A lone arginine is the only charged residue in an otherwise hydrophobic and polar site on the target, a bacterial Immunity protein 35 domain-containing protein. A 125-residue nanobody was varied against this site, and each variant was compared with the best design so far, called the parent. All structures and outcomes came from computational prediction, and real binding may differ.

Target sequence: MITIETAKSIVDKLIPNGFHITSIKEGNLYWYFGVKSDDGLPLPGISPIVIDKKTGNSTGIPSAPYYVRNEDPLPIELDYENAITIM

Starting nanobody: QVQLVESGGGVVQPGRSLRLSCAASGSTSSILFMGWYRQAPGKQRELVASISIASGRTNYADSVKGRFTISRDNSKNTMYLQMNSLKPEDTAVYYCYAHGRFRLSPELSLFADYWGQGTQVTVSS

The two are predicted to dock like this:
Amino acid sequence: MITIETAKSIVDKLIPNGFHITSIKEGNLYWYFGVKSDDGLPLPGISPIVIDKKTGNSTGIPSAPYYVRNEDPLPIELDYENAITIM
Amino acid sequence: QVQLVESGGGVVQPGRSLRLSCAASGSTSSILFMGWYRQAPGKQRELVASISIASGRTNYADSVKGRFTISRDNSKNTMYLQMNSLKPEDTAVYYCYAHGRFRLSPELSLFADYWGQGTQVTVSS
């Protein structure tokens, strides 16, 4: 499995200039990285960047709750609900 | 980015109706879901109704089922909440909400939530 340091390095390469990591959470299968704009402009509620612990692949997770979307929860959403805050 | 502007709030007597509107502008093709939340003083913000842009499927809080109807006019990027049989318990600030795709960079597509400024609805004799 990839380490938190490797996952952070991947995210640092993915985010554009003017954004920074604000939080890290650890799930069973994924790392979750919160990001925000550096300059404090009005922001949408940006969903976390998700890094697969096995593959290092990146993806997003819907920020709207599954019940707002009128859908069953995705496995990743359940993993996120139980994730532990690292920073 | 997406901007949301609510209108249609006001003061009405119990049993009367109001229609709220939410005009969306900006990157509106990225919107996947829209909805209405409300917040009464001293309470948490709660979902009232939502609508899927693609399917038109709707969802309602139990407290408003049969009284409120959410709808959308695709040609105007406008969402509506028809509020019938209003009760004092419906008194709140109503917020327009949208959920959609958000491209953070060419390689990274995420999701974002957008909120309007809110419109006050007061149901009082």
């Amino acid at each position: 499995m990839i380490t938190i340091e490797t996952a952070k390095s991947i995210v640092d390469k993915l985010i554009p200039n003017g954004f920074h990591i604000t939080s890290i959470k650890e799930g069973n299968l994924y790392w979750y990285f919160g990001v925000k704009s550096d300059d404090g402009l009005p922001l949408p509620g940006i969903s976390p960047i998700v890094i697969d612990k096995k593959t290092g692949n990146s993806t997003g997770i819907p920020s709207a709750p599954y019940y707002v979307r009128n859908e069953d929860p995705l496995p990743i959403e359940l993993d996120y609900e139980n994730a532990i805050t690292i920073m | 980015q997406v901007q949301l502007v609510e209108s249609g709030g006001g003061v009405v007597q119990p049993g009367r109706s109001l229609r709220l509107s939410c005009a969306a502008s900006g990157s509106t093709s990225s919107i996947l879901f829209m909805g209405w939340y409300r917040q009464a003083p001293g309470k948490q913000r709660e979902l009232v109704a939502s609508i899927s842009i693609a399917s038109g499927r709707t969802n309602y809080a139990d407290s408003v089922k049969g009284r409120f109807t959410i709808s959308r006019d695709n040609s105007k990027n406008t969402m509506y909440l028809q509020m019938n049989s209003l009760k004092p318990e419906d008194t709140a600030v109503y917020y327009c909400y949208a959920h959609g795709r958000f491209r953070l960079s060419p390689e990274l597509s995420l999701f974002a939530d957008y909120w309007g400024q809110g419109t006050q609805v007061t149901v009082s004799s």

Both chains were numbered sequentially, without an antibody scheme. In the starting model, the nanobody's CDR1, CDR2 and framework met the target from Tyr67 to Asn70, a stretch that includes that arginine, Arg69. CDR3 covered the target loops at Pro44 to Ser47 and Ile61 to Ala64, and reached Pro16, Phe19 and Ile49.

F33W + R57F + D113G greatly reduced predicted binding. In the parent, Phe33 of CDR1 lay against target Arg69, Arg57 of CDR2 hydrogen-bonded to the backbone of target Asn70, and Asp113 of CDR3 bonded to target Gly45 and Ser63. The variant enlarged one ring and removed two polar side chains. It could not be placed reliably on the target, and the three effects could not be separated.

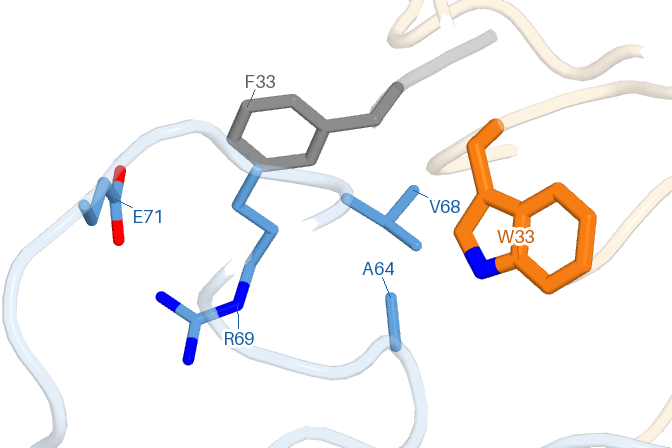
F33W beside target Val68 and Arg69, with the old side chain in gray, the new one in orange and target residues in blue. In every panel, a dashed line is a polar contact in that particular model; the text counts only contacts that most of the models share.

S50L was predicted to be harmful. Ser50 of CDR2 had made a hydrogen bond to the backbone of target Val68, and with leucine the model found no dependable binding mode. Leucine lacks the hydroxyl and is bulkier, so either the missing bond or crowding may have been responsible.

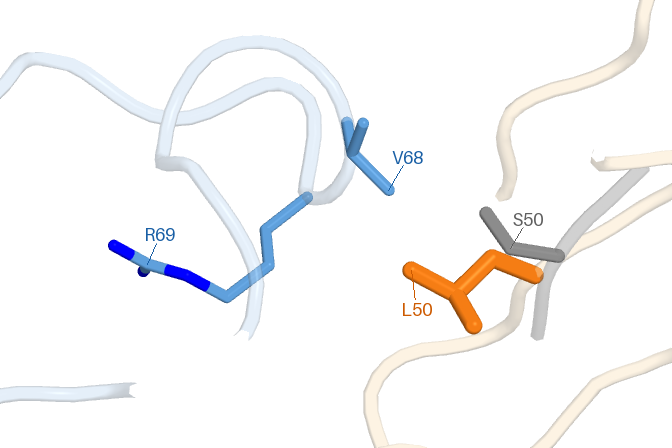
S50L with target Val68 and Arg69.

H99L improved predicted binding and gave a new parent. His99 of CDR3 had rested on target Pro62, Ser63 and Ala64, hydrogen-bonding to the last two, whereas leucine only grazed these residues and Arg69. Around it, the binder's Phe33 gained contact with Val68 and its Tyr97 with Ala64, while Asp113 traded its bond to Ser63 for another to the Gly45 backbone. The histidine's bonds were evidently dispensable, and leucine may have let its neighbours settle more favourably.

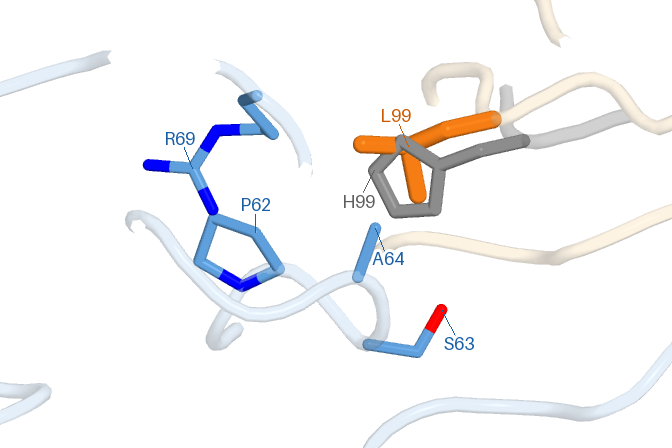
H99L with target Pro62, Ser63, Ala64 and Arg69.

With N59H, the nanobody was predicted to bind worse. Asn59 of CDR2 had bonded to the backbones of target Tyr67 and Val68 and leaned on Asn70, but histidine kept only a faint touch with Asn70. In this parent, a new contact between the binder's Gln1 and target Pro44 apparently did not offset the lost bonds.

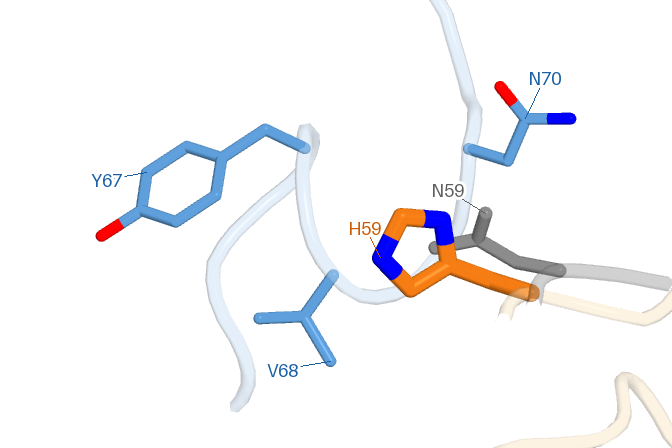
N59H with target Tyr67, Val68 and Asn70.

F33V + N59H + F111Y was predicted to be helpful, and all three mutations were carried forward. The smaller Val33 still met target Val68 and Arg69. Tyr111 of CDR3, like phenylalanine, lay on target Gly60, Ile61 and Pro62 and bonded to Ser47 through its backbone. His59 now packed against target Tyr67, as did framework Leu47, and the binder's Ser50 gained packing on Val68. Since N59H alone had been unfavourable, its effect may have depended on its neighbours, with valine perhaps allowing a closer fit, but no single mutation could be credited.

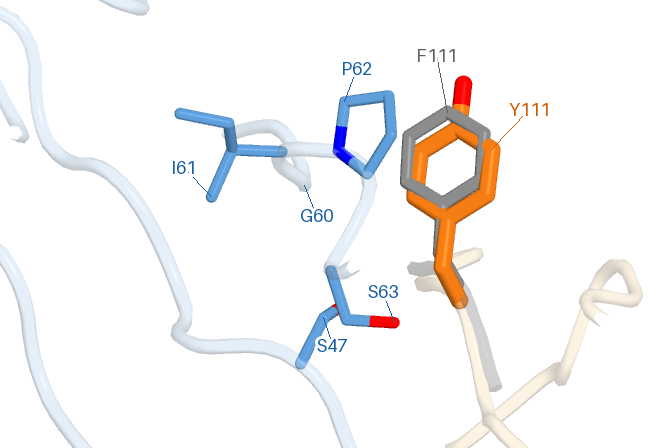
F111Y with target Ser47, Gly60, Ile61 and Pro62.

F102Y left predicted binding essentially unchanged and was not adopted. Both rings at this CDR3 position covered target Pro44 and Ile46, and the added hydroxyl found no partner on the target.

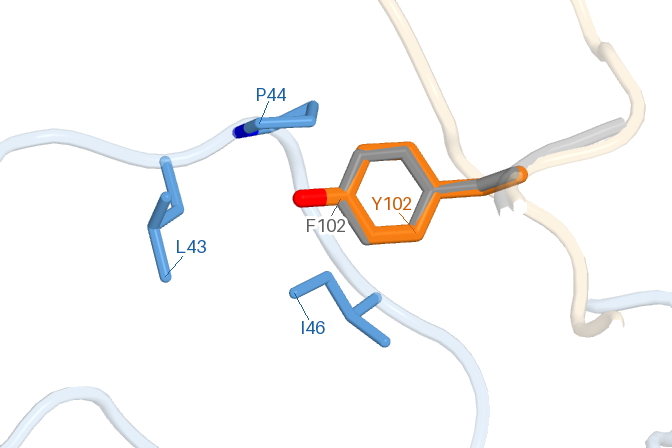
F102Y with target Leu43, Pro44 and Ile46.

D113G alone caused a large reduction in predicted binding, leaving no credible complex. The parent's Asp113 had a backbone-to-backbone bond with target Gly45 and a side-chain bond to Ser63. The latter had disappeared in the improved H99L variant, so its loss was probably not the whole explanation. Glycine removes every bond the carboxylate could make, and its flexibility may also have loosened the backbone pairing.

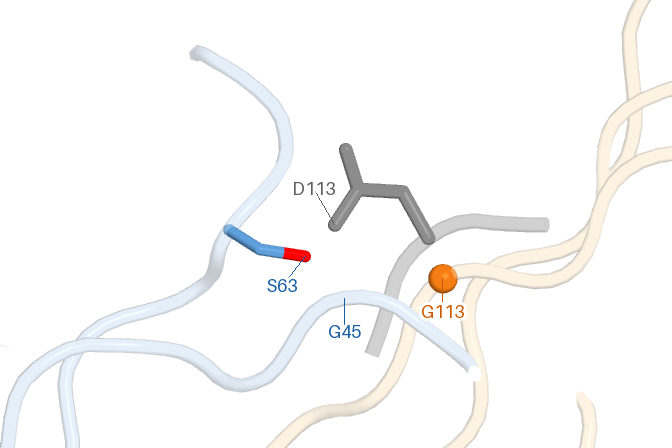
D113G with target Gly45 and Ser63.

S50G + F102Y + S105G + Y111E was predicted to bind far worse, with no well-defined placement. The glycines removed the hydroxyls by which Ser50 and CDR3 Ser105 had bonded to the backbones of target Val68 and Leu14. Glutamate put a charge where Tyr111 had covered nonpolar Ile61 and Pro62. F102Y had been harmless alone, so suspicion fell on the other three.

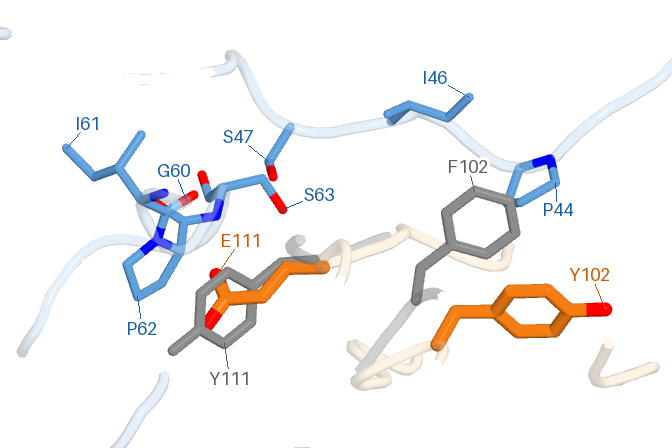
Y111E and F102Y, laid onto the parent's pose, with target Pro44, Ile46, Ile61 and Pro62.

Predicted binding also fell sharply with R57Y + Y97M + L108F + L110S. Arg57 had contacted target Asn70, and Tyr97 had rested on Ala64. In CDR3, Leu108 had met target Leu14, Ile49 and Ser58, with Leu110 joining it on Ile49. Enlarging one leucine and making the other small and polar could have spoiled this hydrophobic cluster, although the variant's position was too uncertain to tell.

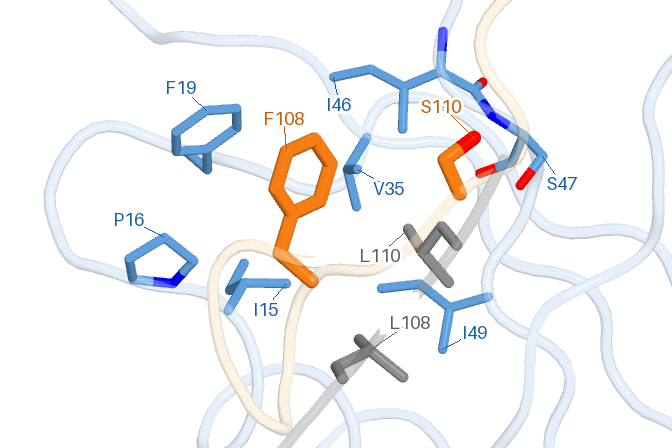
L108F and L110S, laid onto the parent's pose, with target Ile15, Phe19, Ile46 and Ile49.

L99I + S109N + Y111F reduced predicted binding. Ile99 added target Ala64 to the Arg69 contact of leucine, Asn109 in CDR3 only brushed Thr59 and Gly60, and Phe111 kept the contacts of tyrosine. The binder's Glu107 and Leu108 even gained packing on target Leu14 and Ile15, respectively. The contacts therefore did not explain the decline.

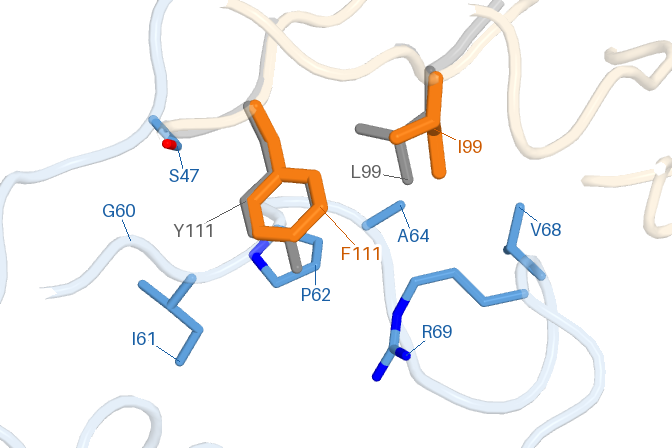
Y111F and L99I with target Ser47, Ile61, Pro62, Ala64 and Arg69.

S52G + R57L + T58K + L104Y was predicted to be very harmful. In CDR2, positions 52 and 58 were marginal contacts before and after, and Leu57 preserved the packing and backbone bond to target Asn70. The clearer changes were in CDR3, where Leu104 had sat on target Pro16 and Phe19 but tyrosine retained only Pro16. Ser105 also lost its bond to target Leu14, though Leu110 gained Ile46. The larger ring may have fitted this patch poorly, but it was not tested alone.

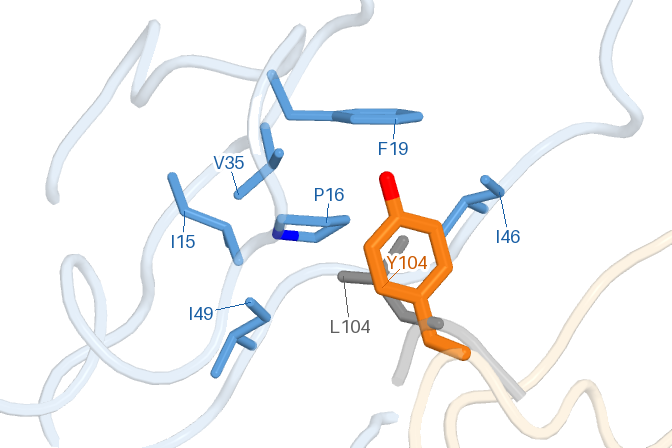
L104Y with target Ile15, Pro16, Phe19 and Ile49.

With S52Q + S109G + Y111S, predicted binding was much reduced and no convincing complex emerged. Ser52 and Ser109 had made only glancing contacts, the first with target Arg69 and Asn70 and the second with Gly60. Removing the Tyr111 ring from target Gly60 to Pro62 was the likeliest cause, although glycine could also have made the loop more mobile.

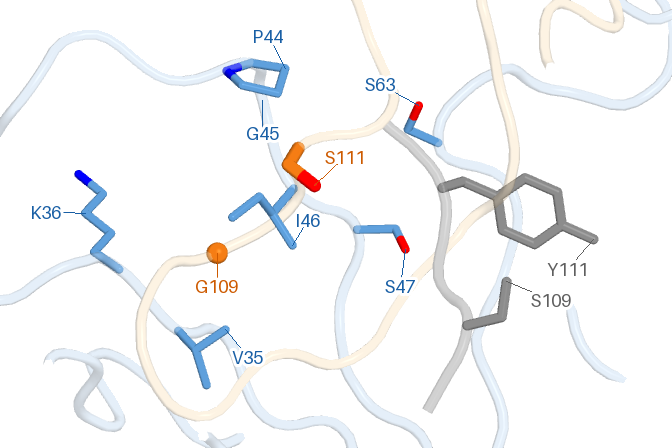
Y111S and S109G, laid onto the parent's pose, with target Gly45, Ile46, Ser47 and Ser63.

R57K + R101L + F102Y + S109V was predicted to bind better and became the parent. Lys57 kept the contacts of arginine with target Asn70, and Tyr102 those of phenylalanine with Pro44 and Ile46. Position 101 in CDR3 had no lasting contact with either residue in place, and Val109 still only skimmed target Gly60. The one gain was packing of the binder's Leu110 on target Ile46. A change in loop shape was possible, but the contacts did not identify the source of the improvement.

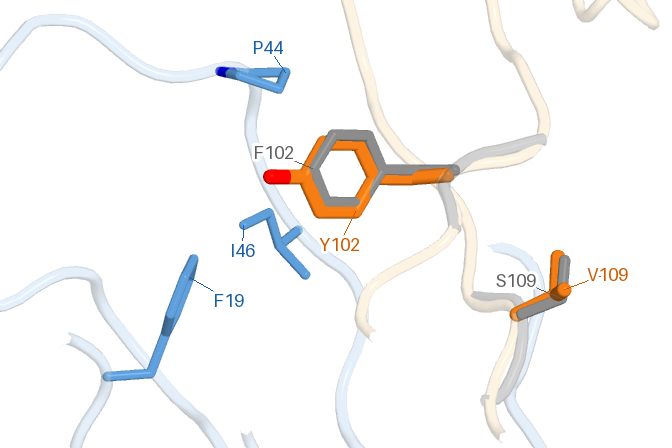
F102Y and S109V with target Phe19, Pro44 and Ile46.

Y97L greatly reduced predicted binding. Tyr97, at the base of CDR3, had touched target Ser63, Ala64 and Val68 only lightly, and leucine made no sustained contact. Asp113 gained a bond to the Gly45 backbone, but further along the loop Leu104 lost target Ile49, and Leu108 lost Ser58 and Thr59. These distant losses suggested that the ring helped to position CDR3.

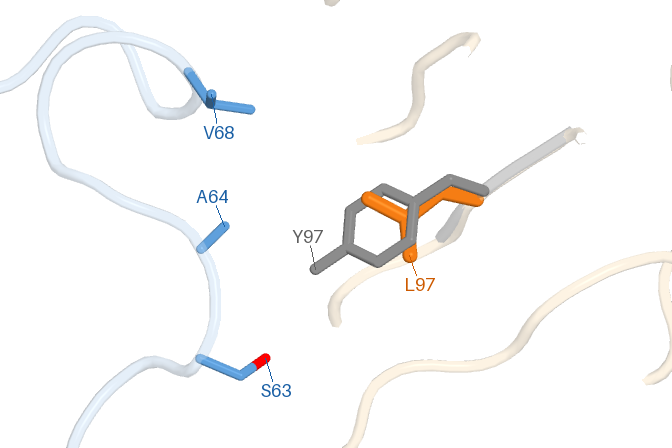
Y97L with target Ser63, Ala64 and Val68.

S50R + Y102S + Y111D was predicted to bind far worse, and its orientation on the target was unresolved. A long, charged arginine replaced the small serine bonded to target Val68. The other two mutations stripped the rings from target Pro44 and Ile46 and from Gly60 to Pro62, offering polar groups to largely nonpolar surfaces. Any of these could have contributed.

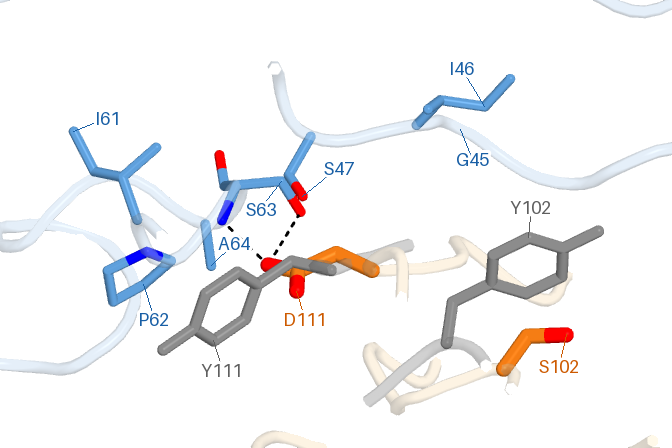
Y111D and Y102S with target Ile46, Ser47, Ile61 and Pro62.

S50W + L104V + D113G was likewise predicted to be severely harmful, with no reliable fit. Tryptophan brought great bulk to the serine's place beside target Val68, and valine shortened a side chain that had reached target Ile15, Pro16, Phe19 and Ile49. Because D113G had been enough for a large predicted loss in an earlier parent, little could be learned about the other two.

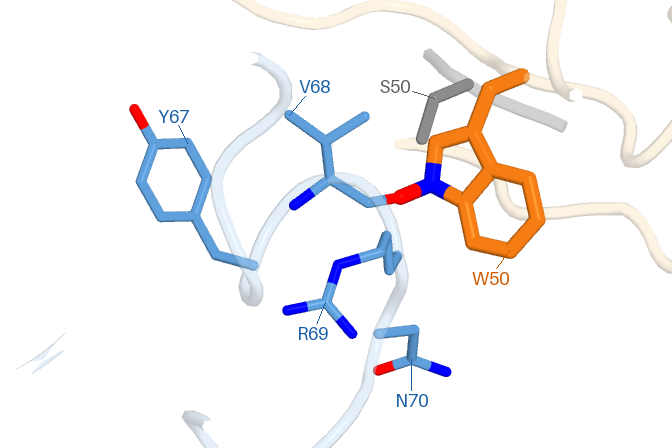
S50W with target Tyr67, Val68, Arg69 and Asn70.

Y111N sharply reduced predicted binding, and the model no longer settled on a complex. Asparagine could in principle make the same backbone bonds to target Ser47, but it could not cover Gly60, Ile61 and Pro62 as tyrosine had. The ring's packing probably supported those bonds, in keeping with the outcomes of the variants containing Glu111, Ser111 or Asp111.

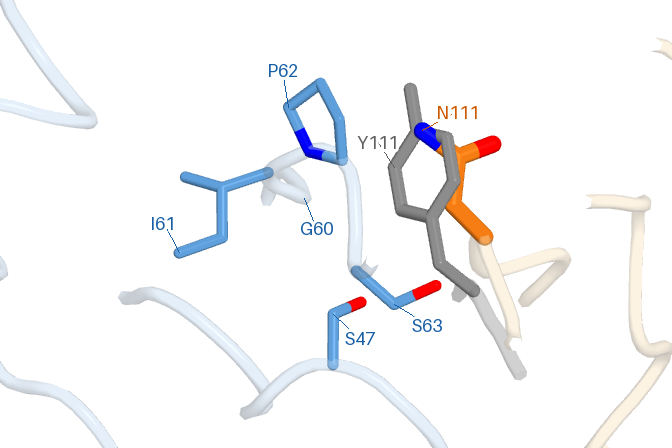
Y111N with target Ser47, Gly60, Ile61 and Pro62.

The best design carried F33V + R57K + N59H + H99L + R101L + F102Y + S109V + F111Y. It was predicted to bind far better than the starting nanobody, with a confidently modelled interface.

Final nanobody: QVQLVESGGGVVQPGRSLRLSCAASGSTSSILVMGWYRQAPGKQRELVASISIASGKTHYADSVKGRFTISRDNSKNTMYLQMNSLKPEDTAVYYCYALGLYRLSPELVLYADYWGQGTQVTVSS

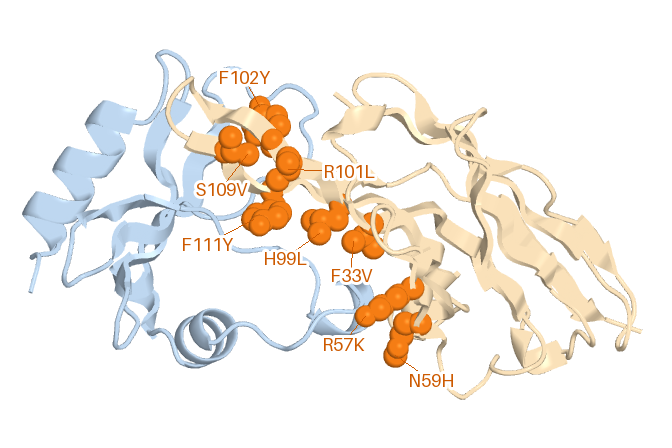
The final complex, with the target in pale blue, the binder in pale orange and side chains that differ from the start as orange spheres.

Overall, the predictions favoured a CDR3 paired with the target loop at Gly45 and Ser47 and surrounded by nonpolar packing. Single mutations supported an aromatic ring at binder position 111 over target Gly60 to Pro62, Asp113 beside Gly45 and Ser63, Tyr97 at the loop's base, and leucine rather than histidine at 99. Either phenylalanine or tyrosine served at 102, over target Pro44 and Ile46. Leucines at 104, 108 and 110 covered the patch around target Phe19 and Ile49, although they were replaced only in combinations.

Along target Tyr67 to Asn70, the predictions favoured a small hydrogen-bonding serine at binder position 50, with Val33 and His59 supported only as a group with Tyr111. They argued against polar or charged replacements for the ring at 111, glycine at 113, leucine at 97 and bulk at 50, even where the substitution appeared to give up little direct contact.